The target is a putative aspartyl protease from Armatimonas, possibly a single domain of it: MTALRLESGLLFVSLKLRFAGREEMVYGALLDTGSASTVITAHVADRLGIEPASTDSLRRLQGIGGAEWVYTKQIESLQVGLLFLNLPEIEVSGSDYGFGIEAILGTDFLLSVGAVLDLRNLTISAL

The starting binder is a nanobody, numbered sequentially along its chain: DVQLQASGGGSVQAGGSLRLSCVASQNIASFLFVGWYRQVPGSQRERVALIFVEFIIYAGSVEGRFTISRDNAKNSIYLQMNNLKPEDSAVYYCRAFSGSSYWGQGTQVTVSS

Computed backbone of the complex, before any changes:
């Protein structure tokens, strides 16, 4: 079980990312079941040495709050507590989300790991 | 298809300034990721500065001394380099990414003590 943090009505979780031998903890990850994809900011990407390459895609995402630009990146791993994905594809956003948000944990991760969200106890786990 | 022409390099004494320019053959407004990189012979190319949409990011070694900017009306990307040090000597390359990476041919910067 891993604790969720409730801050100003938003749910946050800590992510551990690995890329090219670097590892980063991201504490400002918004848990967002309304996002189809997991996204990090350009500053998080910079700390991991992530930049776009010819194998990556530049995409425009359309959301309720408007459009944003991202590029895709395959990383070595993405982890939330004991929940783990090897070689996932994530997105790097050119948008500053504000509110201390450094990443968005989307349903691509949550569905892939079979996540169970307990909003009563503020935890994330797998069955 | 997109060609980038880098210029503005040269020789300067330590503490001096240079401004690098990179002119694109096409309108660069759609290039949401642009940057400057540098390479010393025998080393890997390193990122100096970049713009990705709302973010501007610098290498720690140049932060506070270098400023990246762009002028879409002139199809240009710039690097203002102040308080230059001998370790800044390198070939500087501009880059634009829009599904593919486009690189300038490089411009030499040499900083003498």

All structures and effects described here are computed predictions, not experimental measurements.

## Step 1: positions 95 and 99

When Arg95 to Leu and Gly99 to Asp are introduced into the binder's CDR3, predicted binding declines sharply. Arg95 forms a salt bridge with target Glu51 and a hydrogen bond to the Pro52 backbone, neither of which a leucine side chain can supply. Gly99 only grazes target Ser54. The variant cannot be placed reliably, and the starting sequence remains the working design.

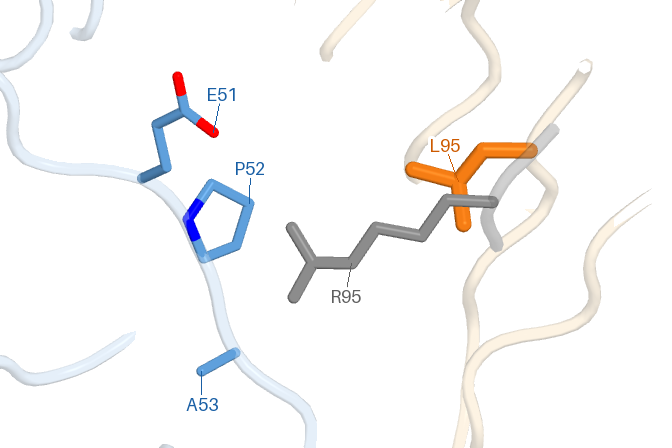
Arg95 to Leu near target Glu51, Pro52 and Ala53, with the old side chain gray, the new one orange and target residues blue. Only one of the repeated predictions is pictured each time, with dashes for its possible hydrogen bonds; the text goes by what most predictions agree on, which may be fewer bonds.

## Step 2: positions 56 and 95

Ile56 to Val with Arg95 to Phe likely gives a far poorer binder than the working design. Ile56, in CDR2, hardly reaches target His43. No dependable binding mode emerges, and the loss of arginine's polar contacts is again a plausible cause.

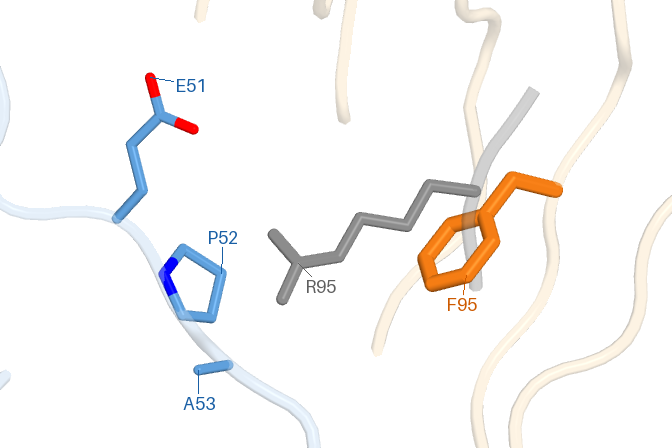
Arg95 to Phe beside target Glu51, Pro52 and Ala53.

## Step 3: positions 32 and 52

Between the working design and the variant carrying Leu32 to Arg and Phe52 to Ile, the predicted better binder is the working design, by far. Leu32, in CDR1, rests against target Trp69, while Phe52, in CDR2, covers target Tyr71 and Val92 through Gly94. Adding charge and removing a ring may both weaken this largely nonpolar patch, although the variant's placement is uncertain.

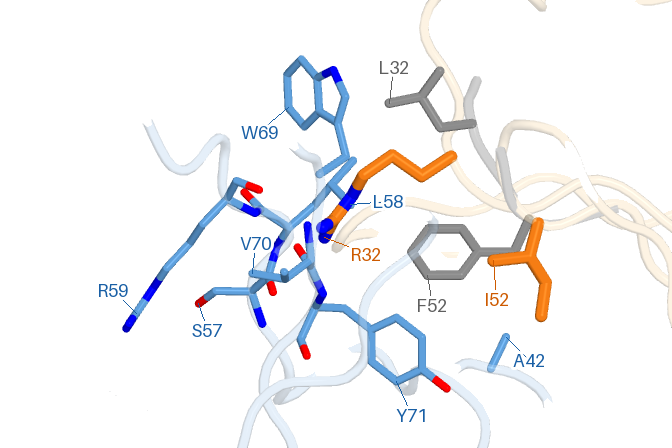
Leu32 to Arg and Phe52 to Ile, laid onto the earlier design's pose, near target Leu58, Trp69 and Tyr71.

## Step 4: position 54

With Glu54 to Arg, affinity will probably decrease. Glu54, in CDR2, makes a backbone-to-backbone hydrogen bond with target Gly94, lies against Ser95 and bonds to the Asp96 backbone. Arginine keeps only a faint contact with Gly94. Although a positive charge might seem suited to Asp96, no salt bridge forms, and the lost backbone pairing suggests a local shift.

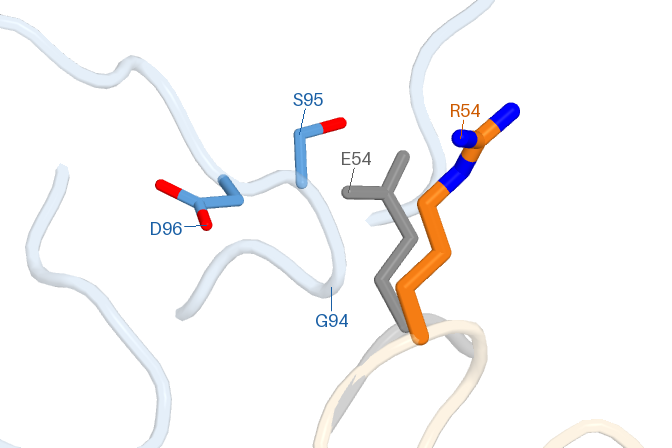
Glu54 to Arg beside target Gly94, Ser95 and Asp96.

## Step 5: positions 33 and 55

Modelling places Phe33 to Tyr with Phe55 to Tyr above the working design, and both are carried forward. In CDR1, Tyr33 retains target Pro52 and trades Glu51 for Tyr71. In CDR2, Tyr55 keeps the ring's contacts with target Thr41 through His43 and Gly94 through Asp96, and adds a hydrogen bond to the Ser95 backbone. Preserving the rings while adding hydroxyls may suit these partly polar surfaces, but neither change can be credited alone.

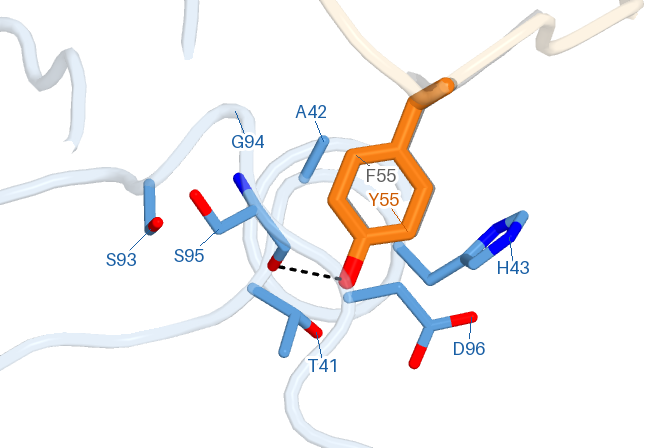
Phe55 to Tyr among target Thr41 through His43 and Ser93 through Asp96.

## Step 6: position 52

For Phe52 to Tyr, predicted binding stays about the same, so phenylalanine is retained. Tyrosine preserves most of the ring's contacts, loses target Val70 and adds hydrogen bonds to the Tyr71 and Val92 backbones. These may merely repay the cost of taking a hydroxyl out of water.

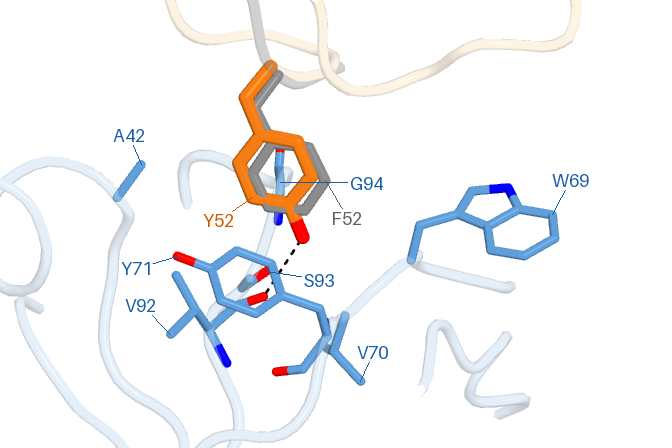
Phe52 to Tyr near target Val70, Tyr71, Val92 and Gly94.

## Step 7: positions 52 and 95

When Phe52 to Leu and Arg95 to Thr enter the working design, computed binding falls steeply, and no reliable complex is obtained. Leucine lacks the flat face that meets the target strands around Tyr71 and Val92, and threonine is uncharged and probably too short to reach target Glu51. Either loss could be responsible.

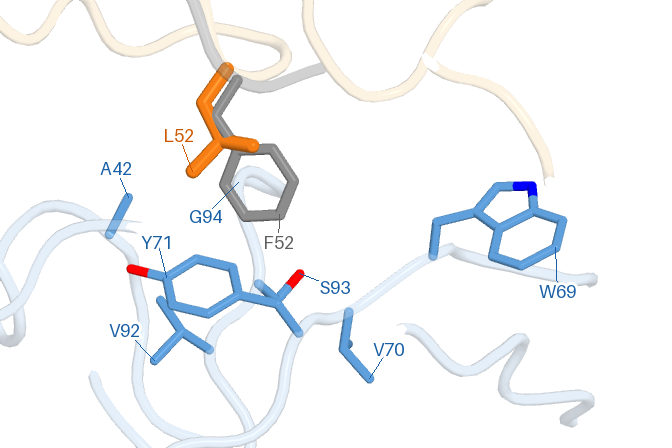
Phe52 to Leu near target Val70, Tyr71, Val92 and Gly94.

## Step 8: positions 33 and 97

Tyr33 to Trp with Phe97 to Leu is expected to bind far more poorly than the working design. Tyr33 and the CDR3 residue Phe97 both lean on target Pro52, and proline makes a good partner for aromatic rings. Enlarging one ring and removing the other may spoil that fit, but the model is too uncertain to show how.

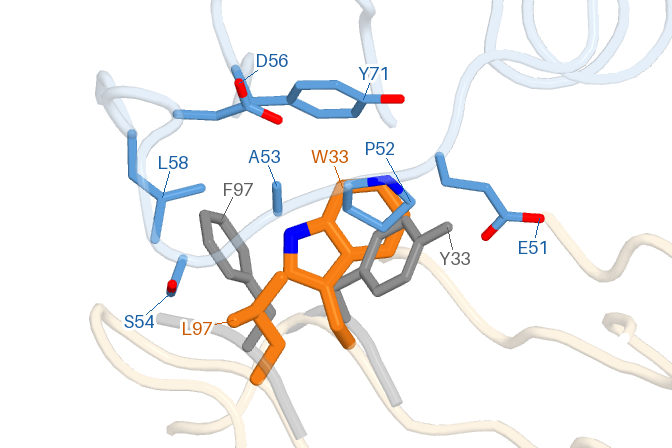
Tyr33 to Trp and Phe97 to Leu around target Pro52, Leu58 and Tyr71.

## Step 9: positions 52 and 55

Of the working design and the variant with Phe52 to Ser and Tyr55 to Gln, the working design is predicted to bind much better. Ser52 gives up the ring's broad coverage and only brushes target Ala42 and Gly94. Gln55 covers less surface than tyrosine but hydrogen bonds to the target backbone at Ala42, His43, Gly94 and Ser95. Binder Leu32 and Phe97 also gain target Leu58 and Ala53, respectively. These additions apparently cannot replace the aromatic packing.

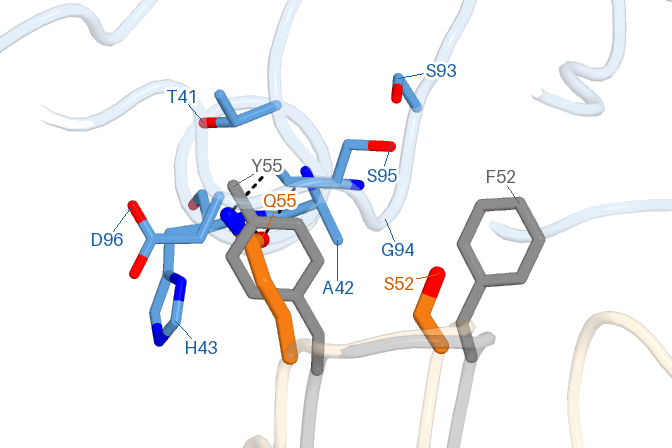
Phe52 to Ser and Tyr55 to Gln near target Ala42, His43, Gly94 and Ser95.

## Step 10: positions 32 and 33

With Leu32 to Phe and Tyr33 to Arg, affinity will probably drop substantially. The variant has no trustworthy binding mode. Phenylalanine may crowd target Trp69, while arginine replaces the ring against target Pro52 and Tyr71 with a flexible, charged chain.

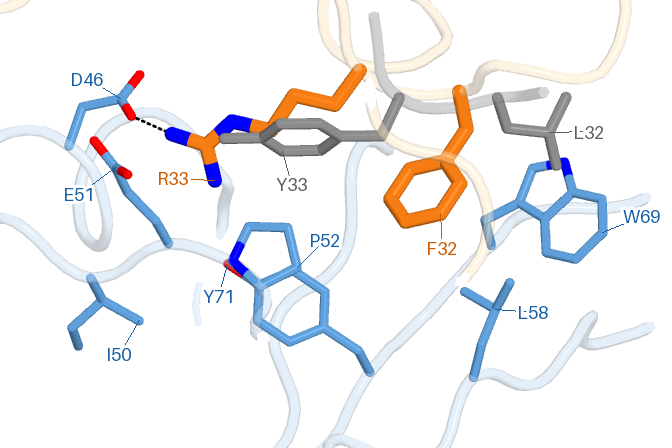
Leu32 to Phe and Tyr33 to Arg near target Pro52, Trp69 and Tyr71.

## Step 11: position 97

The prediction for Phe97 to Trp lies above the working design, and the change is kept. Phenylalanine contacts only target Pro52, whereas tryptophan also reaches Asp56, Ser57, Leu58 and Tyr71 and hydrogen bonds to the Ala53 backbone. Binder Leu32 gains target Leu58, while framework Arg47 loses some packing against target Glu51. The larger indole appears to fill available space while offering a hydrogen bond donor.

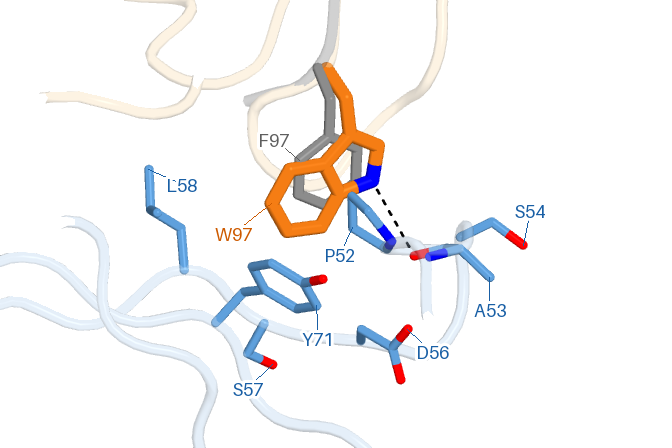
Phe97 to Trp among target Pro52, Ala53, Asp56, Ser57, Leu58 and Tyr71.

## Step 12: positions 29 and 57

For Ala29 to Ser with Ile57 to Gly, predicted binding goes up, and both join the working design. Position 29, in CDR1, has no persistent target contact before or after. In CDR2, Ile57 lies against the target helix at Ala42, His43 and Asp46, whereas glycine scarcely meets Asp46. Binder Tyr55 now contacts and hydrogen bonds to that aspartate, suggesting that the smaller neighbour makes room, although neither change is tested alone.

Binder Phe52 also trades target Val92 for Leu58. Tyr33 loses target Tyr71, and Glu54 loses its bond to the target Asp96 backbone.

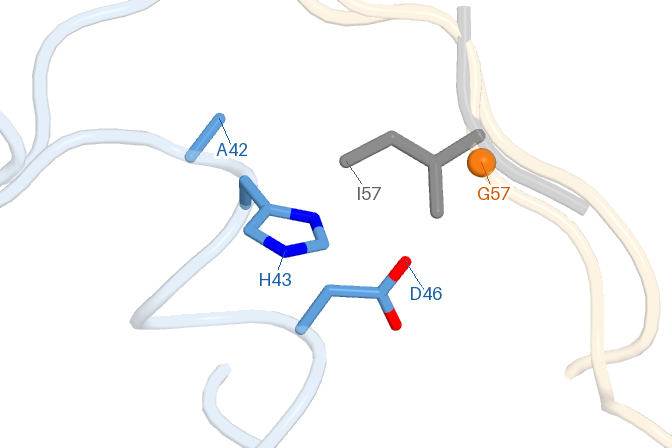
Ile57 to Gly beside target Ala42, His43 and Asp46.

## Step 13: positions 32 and 33

When Leu32 to Gly and Tyr33 to Asp are introduced, modelled binding declines markedly, with no reliable placement. Glycine removes the side chain that meets target Leu58 and Trp69. Aspartate removes the ring on target Pro52 and may be repelled by nearby Glu51.

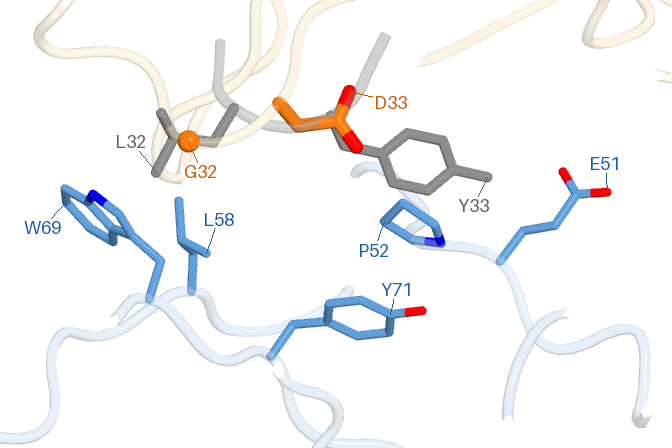
Leu32 to Gly and Tyr33 to Asp near target Glu51, Pro52, Leu58 and Trp69.

## Step 14: positions 50 and 52

Leu50 to Lys with Phe52 to Ile likely makes a poorer binder than the working design. Leu50, in CDR2, only skims target Asp46, while lysine forms salt bridges with Asp46 and Glu51. Binder Tyr33 gains a hydrogen bond to Glu51, and Leu32 gains target Val70 and Tyr71.

However, framework Tyr37 loses its hydrogen bond and packing with Glu51, and Arg47 loses its bond to the target Ile50 backbone. Ile52 keeps only target Tyr71 and Gly94. The new salt bridges thus seem insufficient to offset the displaced contacts and missing ring.

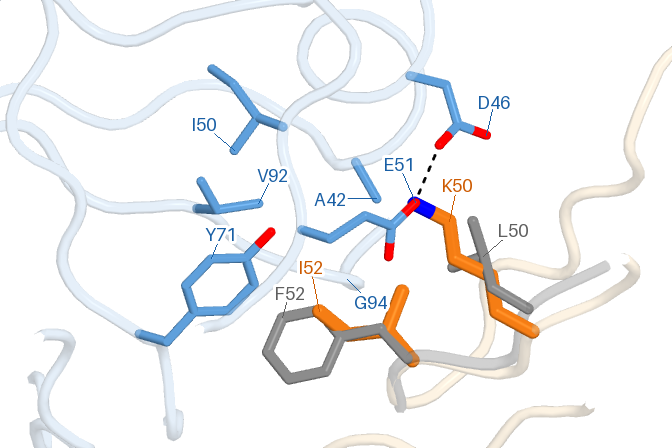
Leu50 to Lys and Phe52 to Ile near target Asp46, Glu51, Tyr71 and Gly94.

## Step 15: position 33

Between the working design and its Tyr33 to Arg variant, the prediction strongly favors the working design. This change alone leaves the complex without a dependable arrangement. Despite the acidic target Glu51 nearby, the position appears to need a suitably sized ring against Pro52 more than a positive charge.

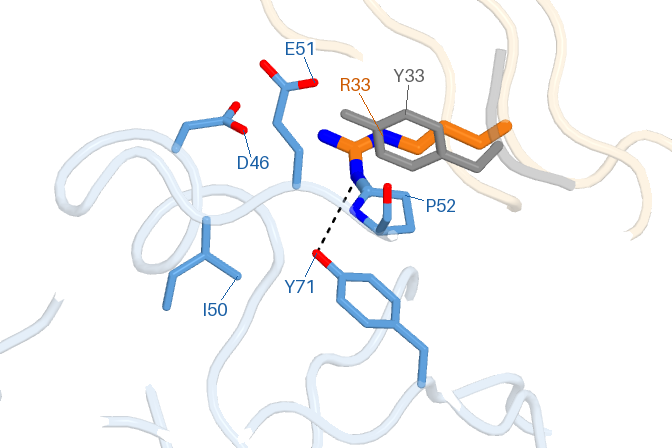
Tyr33 to Arg near target Asp46, Glu51, Pro52 and Tyr71.

## Step 16: positions 55 and 95

With Tyr55 to Trp and Arg95 to Tyr, affinity will probably decrease greatly. Trp55 still lies against target Ala42, His43 and Asp46 but lacks the hydrogen bond to Asp46. Tyr95 keeps the bond to the target Pro52 backbone, which is arginine's only steady contact at this stage. Binder Tyr33 regains target Tyr71, and Phe52 trades target Leu58 for Val92. These modest shifts do not explain so large a decline, though losing a positive charge near acidic residues may contribute.

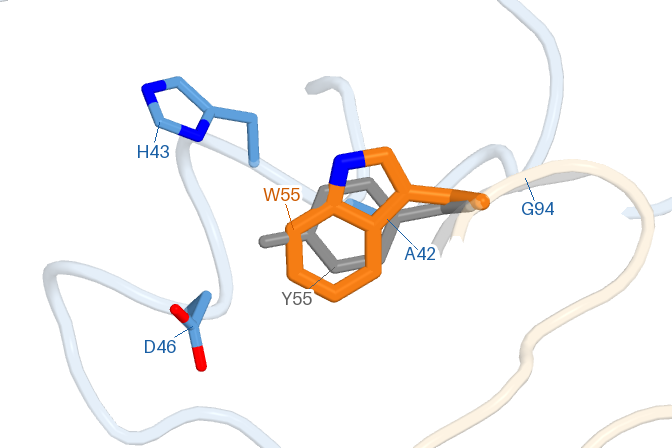
Tyr55 to Trp beside target Ala42, His43, Asp46 and Gly94.

## The final design

The best design overall comes from step 12 and carries Ala29 to Ser, Phe33 to Tyr, Phe55 to Tyr, Ile57 to Gly and Phe97 to Trp. It is predicted to bind far better than the start, with a confidently modelled interface.

Its sequence is: DVQLQASGGGSVQAGGSLRLSCVASQNISSFLYVGWYRQVPGSQRERVALIFVEYIGYAGSVEGRFTISRDNAKNSIYLQMNNLKPEDSAVYYCRAWSGSSYWGQGTQVTVSS

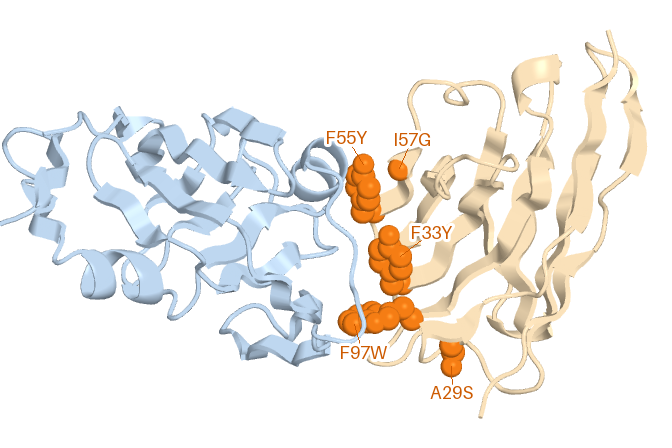
The final complex, with the target pale blue, the binder pale orange and side chains that differ from the start as orange spheres.

## What the target wants

The predictions favor an aromatic binding face. Binder position 97 does best with tryptophan spanning target Pro52, Leu58 and Tyr71, and position 33 suits tyrosine or phenylalanine against Pro52. Position 52 accepts either of those rings over target Tyr71 and Gly94, with Leu32 covering Leu58 and Trp69 nearby. Tyr55 suits the target helix, where it bonds to Asp46 when position 57 is glycine.

The favored polar contacts come from binder Tyr37 and Arg47 at the acidic patch of target Asp46 and Glu51, Glu54 at the Gly94 backbone, and Arg95 at the Pro52 backbone. Arginine at position 33 or 54 is disfavored even on its own. Replacing Leu32 or Arg95, or removing the ring at position 52, also appears best avoided, although these changes are tested only alongside others. Added hydrogen bonds and salt bridges bring no predicted gain in the variants that sacrifice aromatic packing.